# Fitting a minibinder to ribosomal protein uS17

The surface this binder covers is built mainly of beta strands, with a patch of valines bordered by lysines, arginines and a glutamate. It belongs to uS17, a protein of the bacterial small ribosomal subunit. The binder, a helical protein of 72 residues, meets it with its first and third helices.

Target sequence: MSPEPKASTTNTPAAPRTRRKTEIGVVASDKMDKTRRIVVERLVPHPKYGKMMKRRTVCHAHDEANETHVGDTVEIMETRPLSKLKRWRIVRIVRKGAQQALAGEGQPNAQG

Starting binder: SEEEELVERLWNMIDEAEDAGDIEGLYRIRRFIKRYIKERGRVSEDIEDALVMAALKIRRLEEMMAAAAESQ

Computed backbone of the complex, before any changes:
């Protein structure tokens, strides 16, 4: 019988009762230190209209290194609450987003 | 509130334009939001979210249009 890993440095295997959920979302704000505002979109069918509707949830996720920026697509993983709103952490950058386009021309906060 | 109603309208317009593949519609929405932010100076985070998401949806449509042209 192999002993379980003792160190908390390893990934948690499939949890017995609570699995850590992951979601894919877009960084909508990177203004807070070590915290990112993530918009997660899902398609849900609307029972009345028969069309797919988009549902959006705002999640606040921890970014220890401040390495994600507005427009990045990230994977976030559910964690115990770190504050009243922050119960996610960023585990990877899935795709670098449109921050290059937003940082180029037409910025709303251009210095003038 | 009035701004919450605007946010809901913006998302409805964004979703309709995306569903129709109406990139010109998305450009107009993005321009409207940029102007709205500029005129007010401070807006709710929901308005800023809508700007970011409109820009990303524009990029996605541009990529899809480029892929379709390549297949011709």

Each trial makes replacements in the template, the best design so far, and is compared with it. All structures and outcomes here come from computation, and none from experiment.

## D49M

Binder Asp49, in the third helix, rests against target Ala28, Arg37 and Val39 and forms a salt bridge with Arg37. Which way does binding move with methionine?

Predicted binding deteriorates, and the variant cannot be placed reliably on the target. Losing the charge pair is the likely cost.

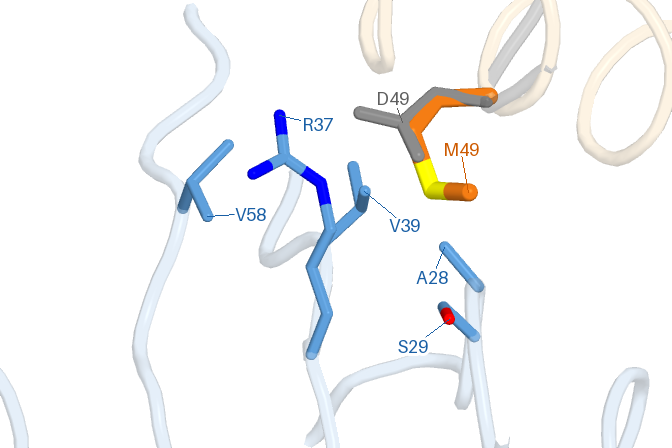
D49M overlaid on the template's pose near target Ala28, Arg37 and Val39, with the old side chain gray, the new one orange and target residues blue. Each close-up shows one of several predicted models, with close polar atoms joined by dashes; the text goes by what most predictions agree on, which may be fewer bonds.

## V52N

Binder Val52 sits against target Val70. How does asparagine alter recognition of the target?

Predicted recognition worsens sharply, leaving the binder's position uncertain. A polar amide probably suits this hydrophobic patch poorly.

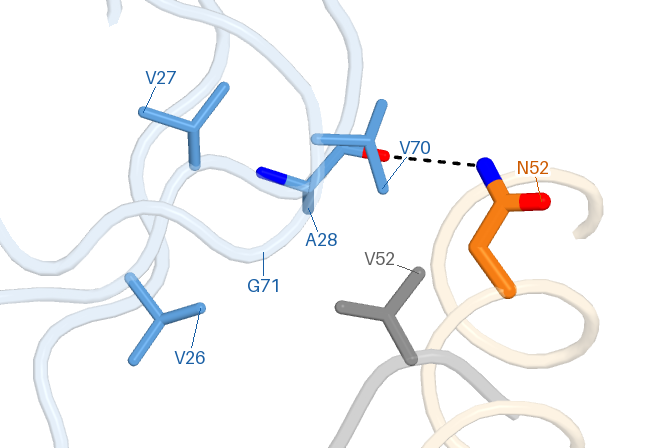
V52N beside target Val26, Ala28 and Val70.

## M53S

Binder Met53 lies across target Val26, Val39 and Glu41. Would serine be a step backward?

Yes, modelled binding is far worse, with no dependable arrangement of the pair. Serine seems too short and polar to cover the valines.

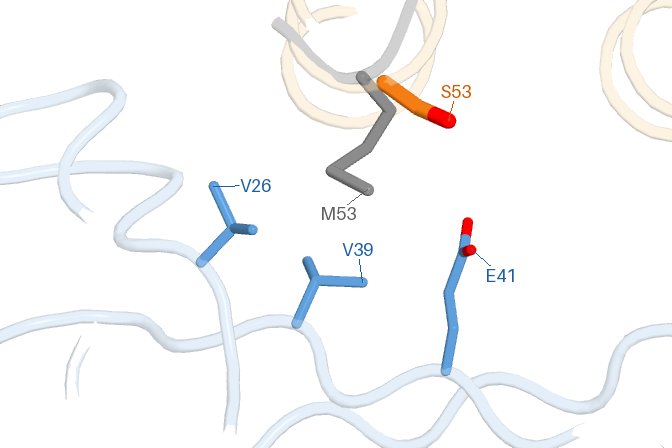
M53S overlaid on the template's pose, with target Val26, Val39 and Glu41.

## W11E

In the first helix, binder Trp11 leans on target Arg56. Is glutamate deleterious to binding?

Yes, severely so in the prediction, which yields no trustworthy complex. Glutamate could pair with arginine, but its charge apparently cannot stand in for a broad aromatic ring.

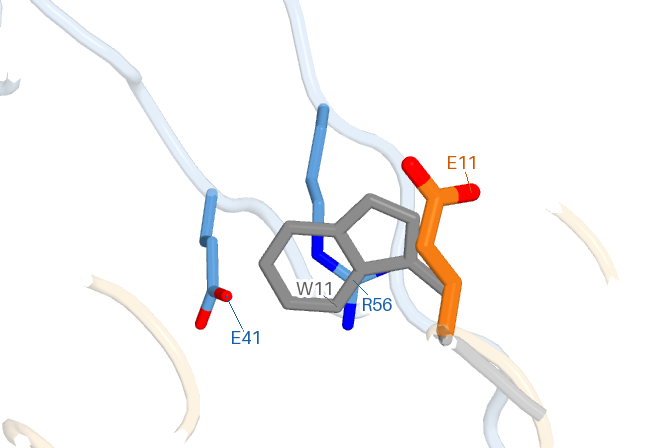
W11E overlaid on the template's pose, with target Glu41 and Arg56.

## D15Q

Binder Asp15 touches target Lys54 and forms a salt bridge with Arg56. What does glutamine do to predicted affinity?

Predicted affinity falls steeply, and the new contacts are uncertain. Removing a negative charge beside these basic residues may be responsible, as may the longer side chain.

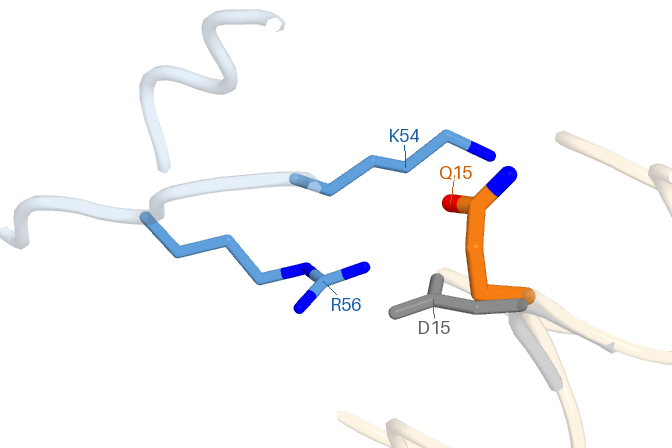
D15Q overlaid on the template's pose, with target Lys54 and Arg56.

## D15E

Glutamate keeps the charge that binder Asp15 presents to target Lys54 and Arg56. How would it change the interaction?

It is expected to weaken it greatly, and no clear binding arrangement emerges. Since glutamine also fares badly, aspartate's shorter reach probably matters.

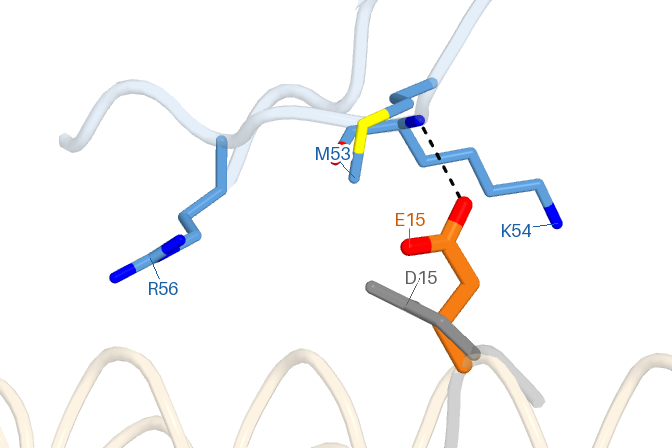
D15E beside target Met53, Lys54 and Arg56.

## W11S

Serine removes the ring that binder Trp11 lays against target Arg56. In which direction does binding go?

Computed binding deteriorates badly, and the binder has no reliable placement. A small hydroxyl group presumably offers the arginine too little surface.

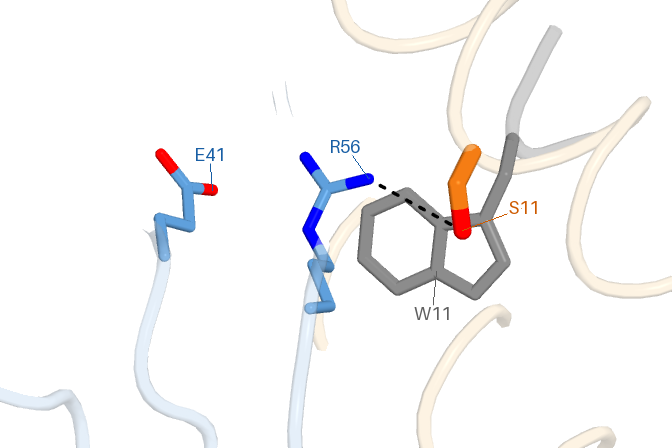
W11S beside target Glu41 and Arg56.

## G21E

Binder Gly21 lies in a loop and makes no lasting contact with the target. How does glutamate alter recognition?

Predicted recognition is essentially unchanged, so the template keeps glycine. Glu21 finds no regular partner either, which probably explains the indifference.

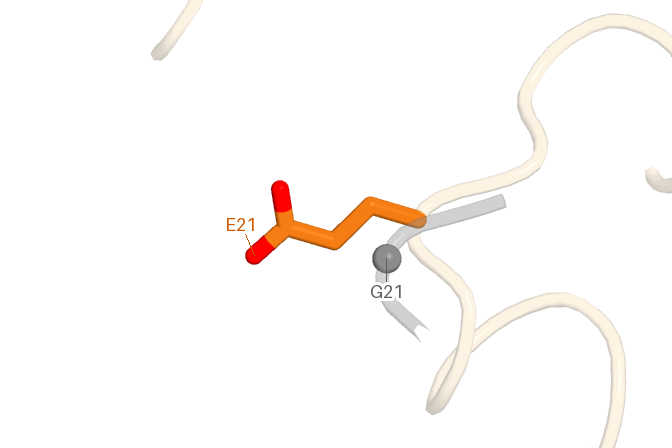
G21E, with no target residue near enough to draw.

## W11Y

Tyrosine puts a smaller ring where binder Trp11 meets target Arg56. Would that be a step backward?

No, it is a predicted step forward, and W11Y enters the template. Tyr11 still lies against Arg56, while the binder shifts on the target. The smaller ring may preserve a cation–π interaction, the attraction between a positive charge and an aromatic face, while letting the helices settle better.

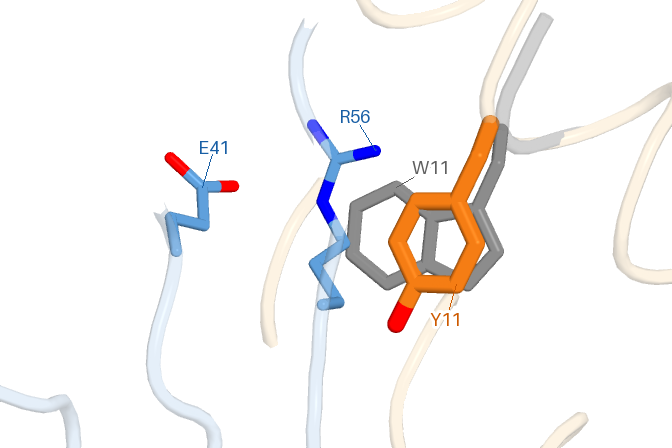
W11Y beside target Glu41 and Arg56.

## Y11Q

Binder Tyr11 now supplies the ring against target Arg56. Is replacing it with glutamine deleterious?

Yes, predicted binding suffers greatly, and the complex becomes uncertain. Glutamine can form hydrogen bonds too, which suggests that tyrosine's value lies mainly in its ring.

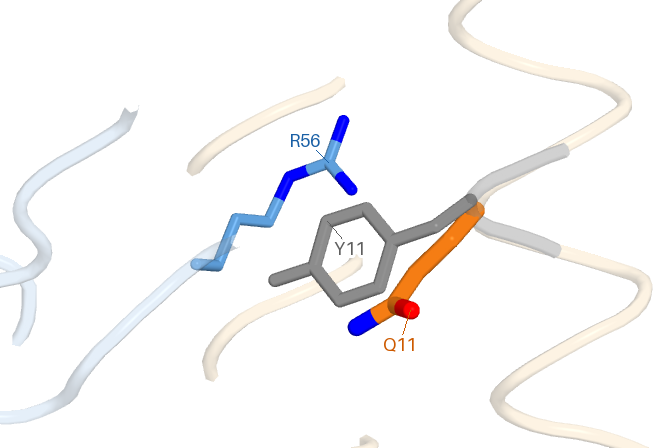
Y11Q beside target Arg56.

## E16R

Binder Glu16, in the first helix, has no consistent partner on the target. What happens to predicted affinity when arginine reverses its charge?

Predicted affinity rises, and E16R joins W11Y in the template. Arg16 makes no persistent contact with the target either, so the contacts do not explain the gain.

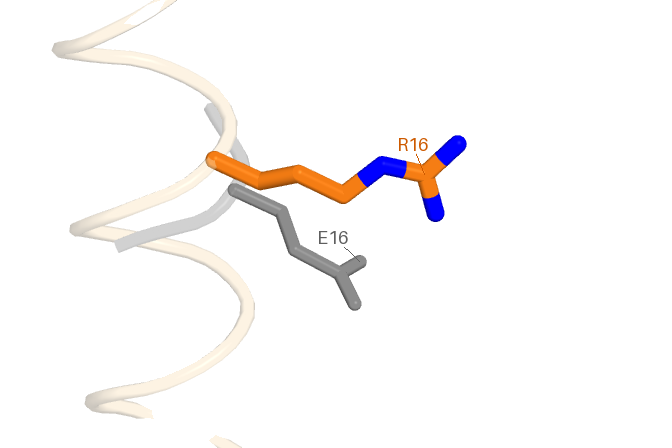
E16R, with no target residue near enough to draw.

## Y11E

Binder Tyr11 rests on target Arg56. With Arg16 now in the binder, how would glutamate at position 11 change the interaction?

It would weaken it drastically, according to the prediction, which gives no dependable placement. Again, an opposite charge seems a poor substitute for an aromatic face.

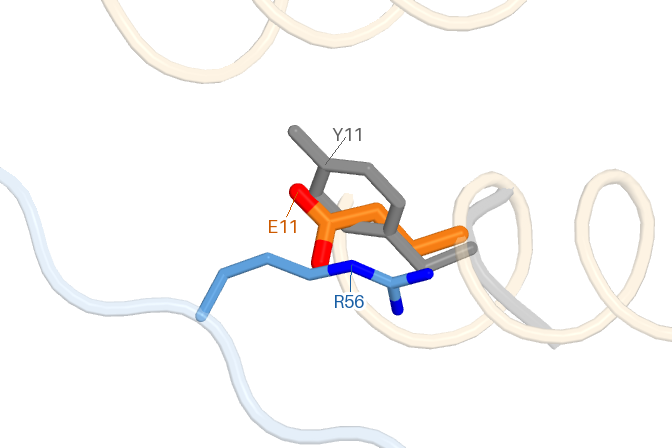
Y11E overlaid on the template's pose, with target Arg56.

## L56V+R59Q

In the third helix, binder Leu56 touches target Val26, and binder Arg59 touches target Ala98. Which way does binding move with valine and glutamine, respectively?

Predicted binding improves, and the template takes both replacements. Val56 fits against target Val26 and Gly71, while Gln59 meets target Gly97 and hydrogen bonds to the backbone of Ala98. Snugger packing, the new bond or less positive charge near a basic surface could each help, and neither replacement can be credited alone.

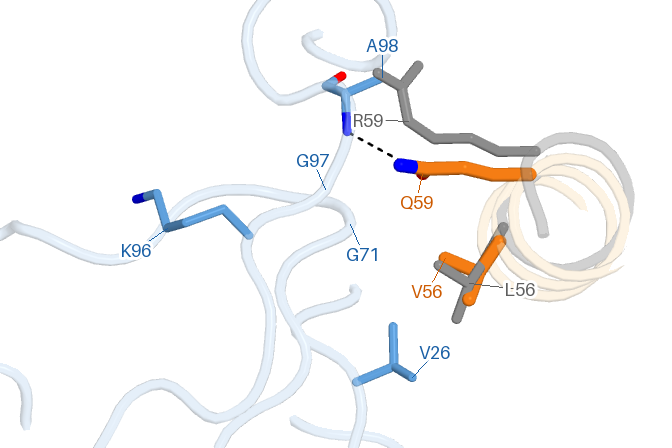
L56V+R59Q beside target Val26, Gly71, Gly97 and Ala98.

## R60L

Binder Arg60 hydrogen bonds to target Thr73 but lies near the like charge of target Arg95. How does leucine alter recognition?

Modelled recognition becomes far worse, with no reliable view of the contacts. Losing a polar side chain and its hydrogen bond probably outweighs any relief from repulsion.

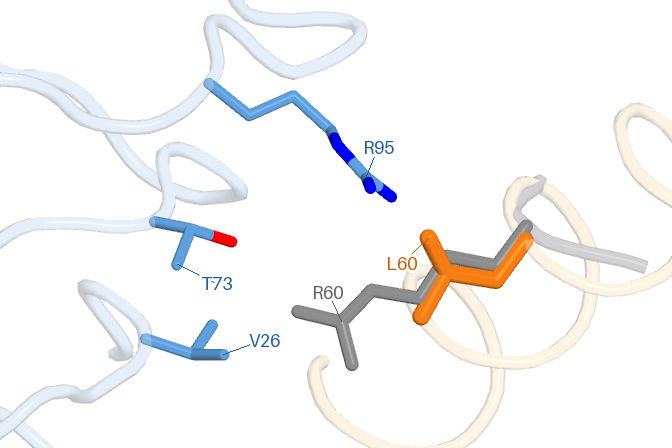
R60L overlaid on the template's pose, with target Val26, Thr73 and Arg95.

## D19W+V56A

Binder Asp19 only grazes target Lys54, while binder Val56 sits on target Val26 and Gly71. Would tryptophan at 19 and alanine at 56 be a step backward?

No, the prediction is more like standing still, and neither is kept. Trp19 finds no lasting contact, and Ala56 retains Val26 but loses Gly71. Binder Gln59 gains a hydrogen bond to the backbone of target Lys96, while binder Arg60 loses both its bond to target Thr73 and its closeness to Arg95. These changes may offset one another.

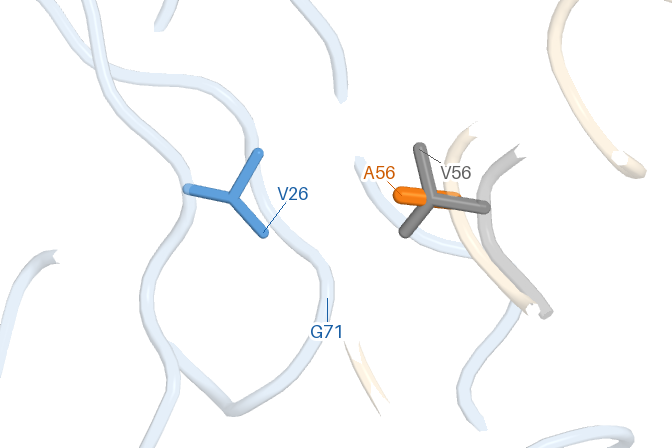
V56A beside target Val26 and Gly71.

## K57R

Binder Lys57 forms a salt bridge with target Glu41, close to the target's positive Lys54 and Arg56. Is arginine deleterious here?

Yes, predicted binding is weaker. Arg57 keeps the same neighbours, while binder Gln59 gains a hydrogen bond to the backbone of target Lys96 and binder Arg60 loses its bond to target Thr73. The bulkier group may nudge the helix, costing Arg60 its bond without easing its repulsion from target Arg95.

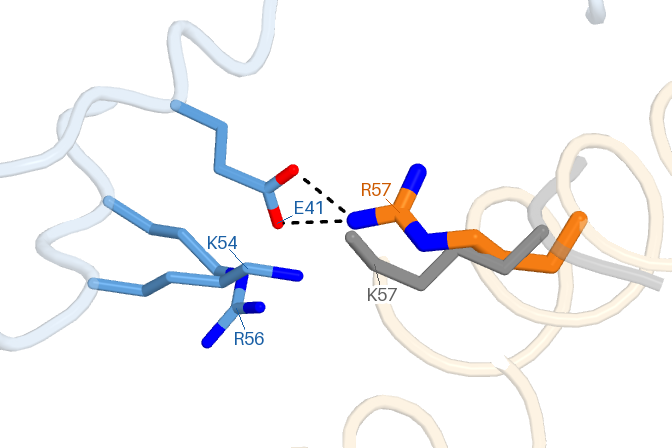
K57R beside target Glu41, Lys54 and Arg56.

## E63D

Binder Glu63 forms a salt bridge with target Arg95. How does predicted affinity respond to the shorter aspartate?

Predicted affinity holds about steady, and the template keeps glutamate. Asp63 no longer reaches the target consistently, suggesting that this bridge contributes little.

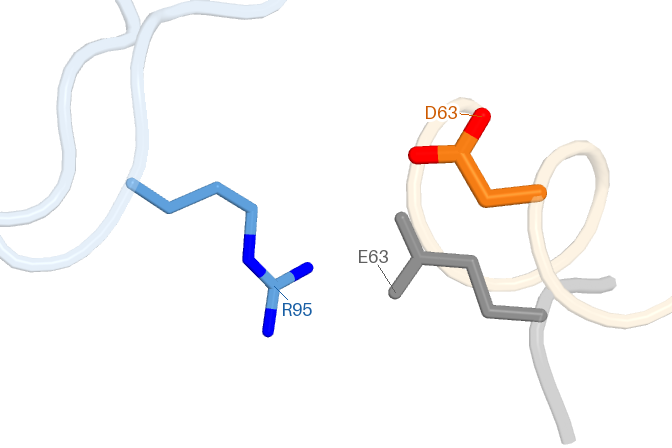
E63D beside target Arg95.

## Which design comes out best?

The template carrying W11Y+E16R+L56V+R59Q does. It is predicted to bind far better than the starting design, and its interface is modelled with confidence.

Final binder: SEEEELVERLYNMIDRAEDAGDIEGLYRIRRFIKRYIKERGRVSEDIEDALVMAAVKIQRLEEMMAAAAESQ

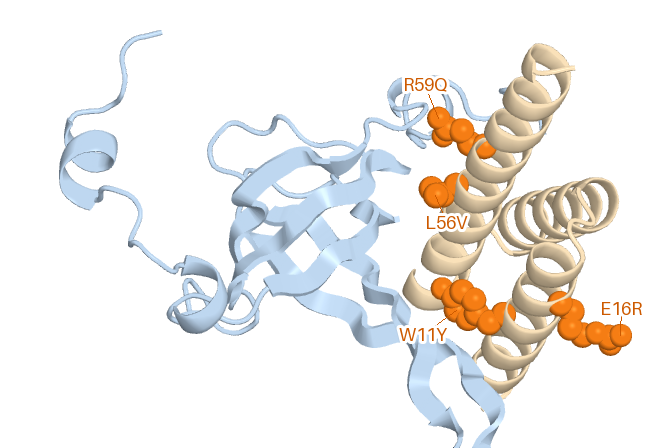
The final complex, with the target pale blue, the binder pale orange and the side chains that differ from the start as orange spheres.

## What does this target want from a binder?

The predictions favor a hydrophobic centre on the binder's third helix, with Val52, Met53 and a compact residue such as Val56 covering the target's valines. Around it, they favor binder Asp49 against target Arg37, Lys57 against target Glu41, and Arg60 within reach of target Thr73. Binder Gln59, bonding to the target backbone, is favored in combination with Val56.

On the first helix, they favor an aromatic ring at position 11, tyrosine over tryptophan, and aspartate at 15, both facing target Arg56. Binder Arg16 helps for reasons the contacts leave open, while positions 21 and 63 tolerate the replacements tried.

The predictions argue against polar residues at 52 and 53, loss of the ring at 11, and hydrophobic replacements at 49 and 60. Even keeping a charge is no guarantee, since the larger side chains of D15E and K57R both lower predicted binding.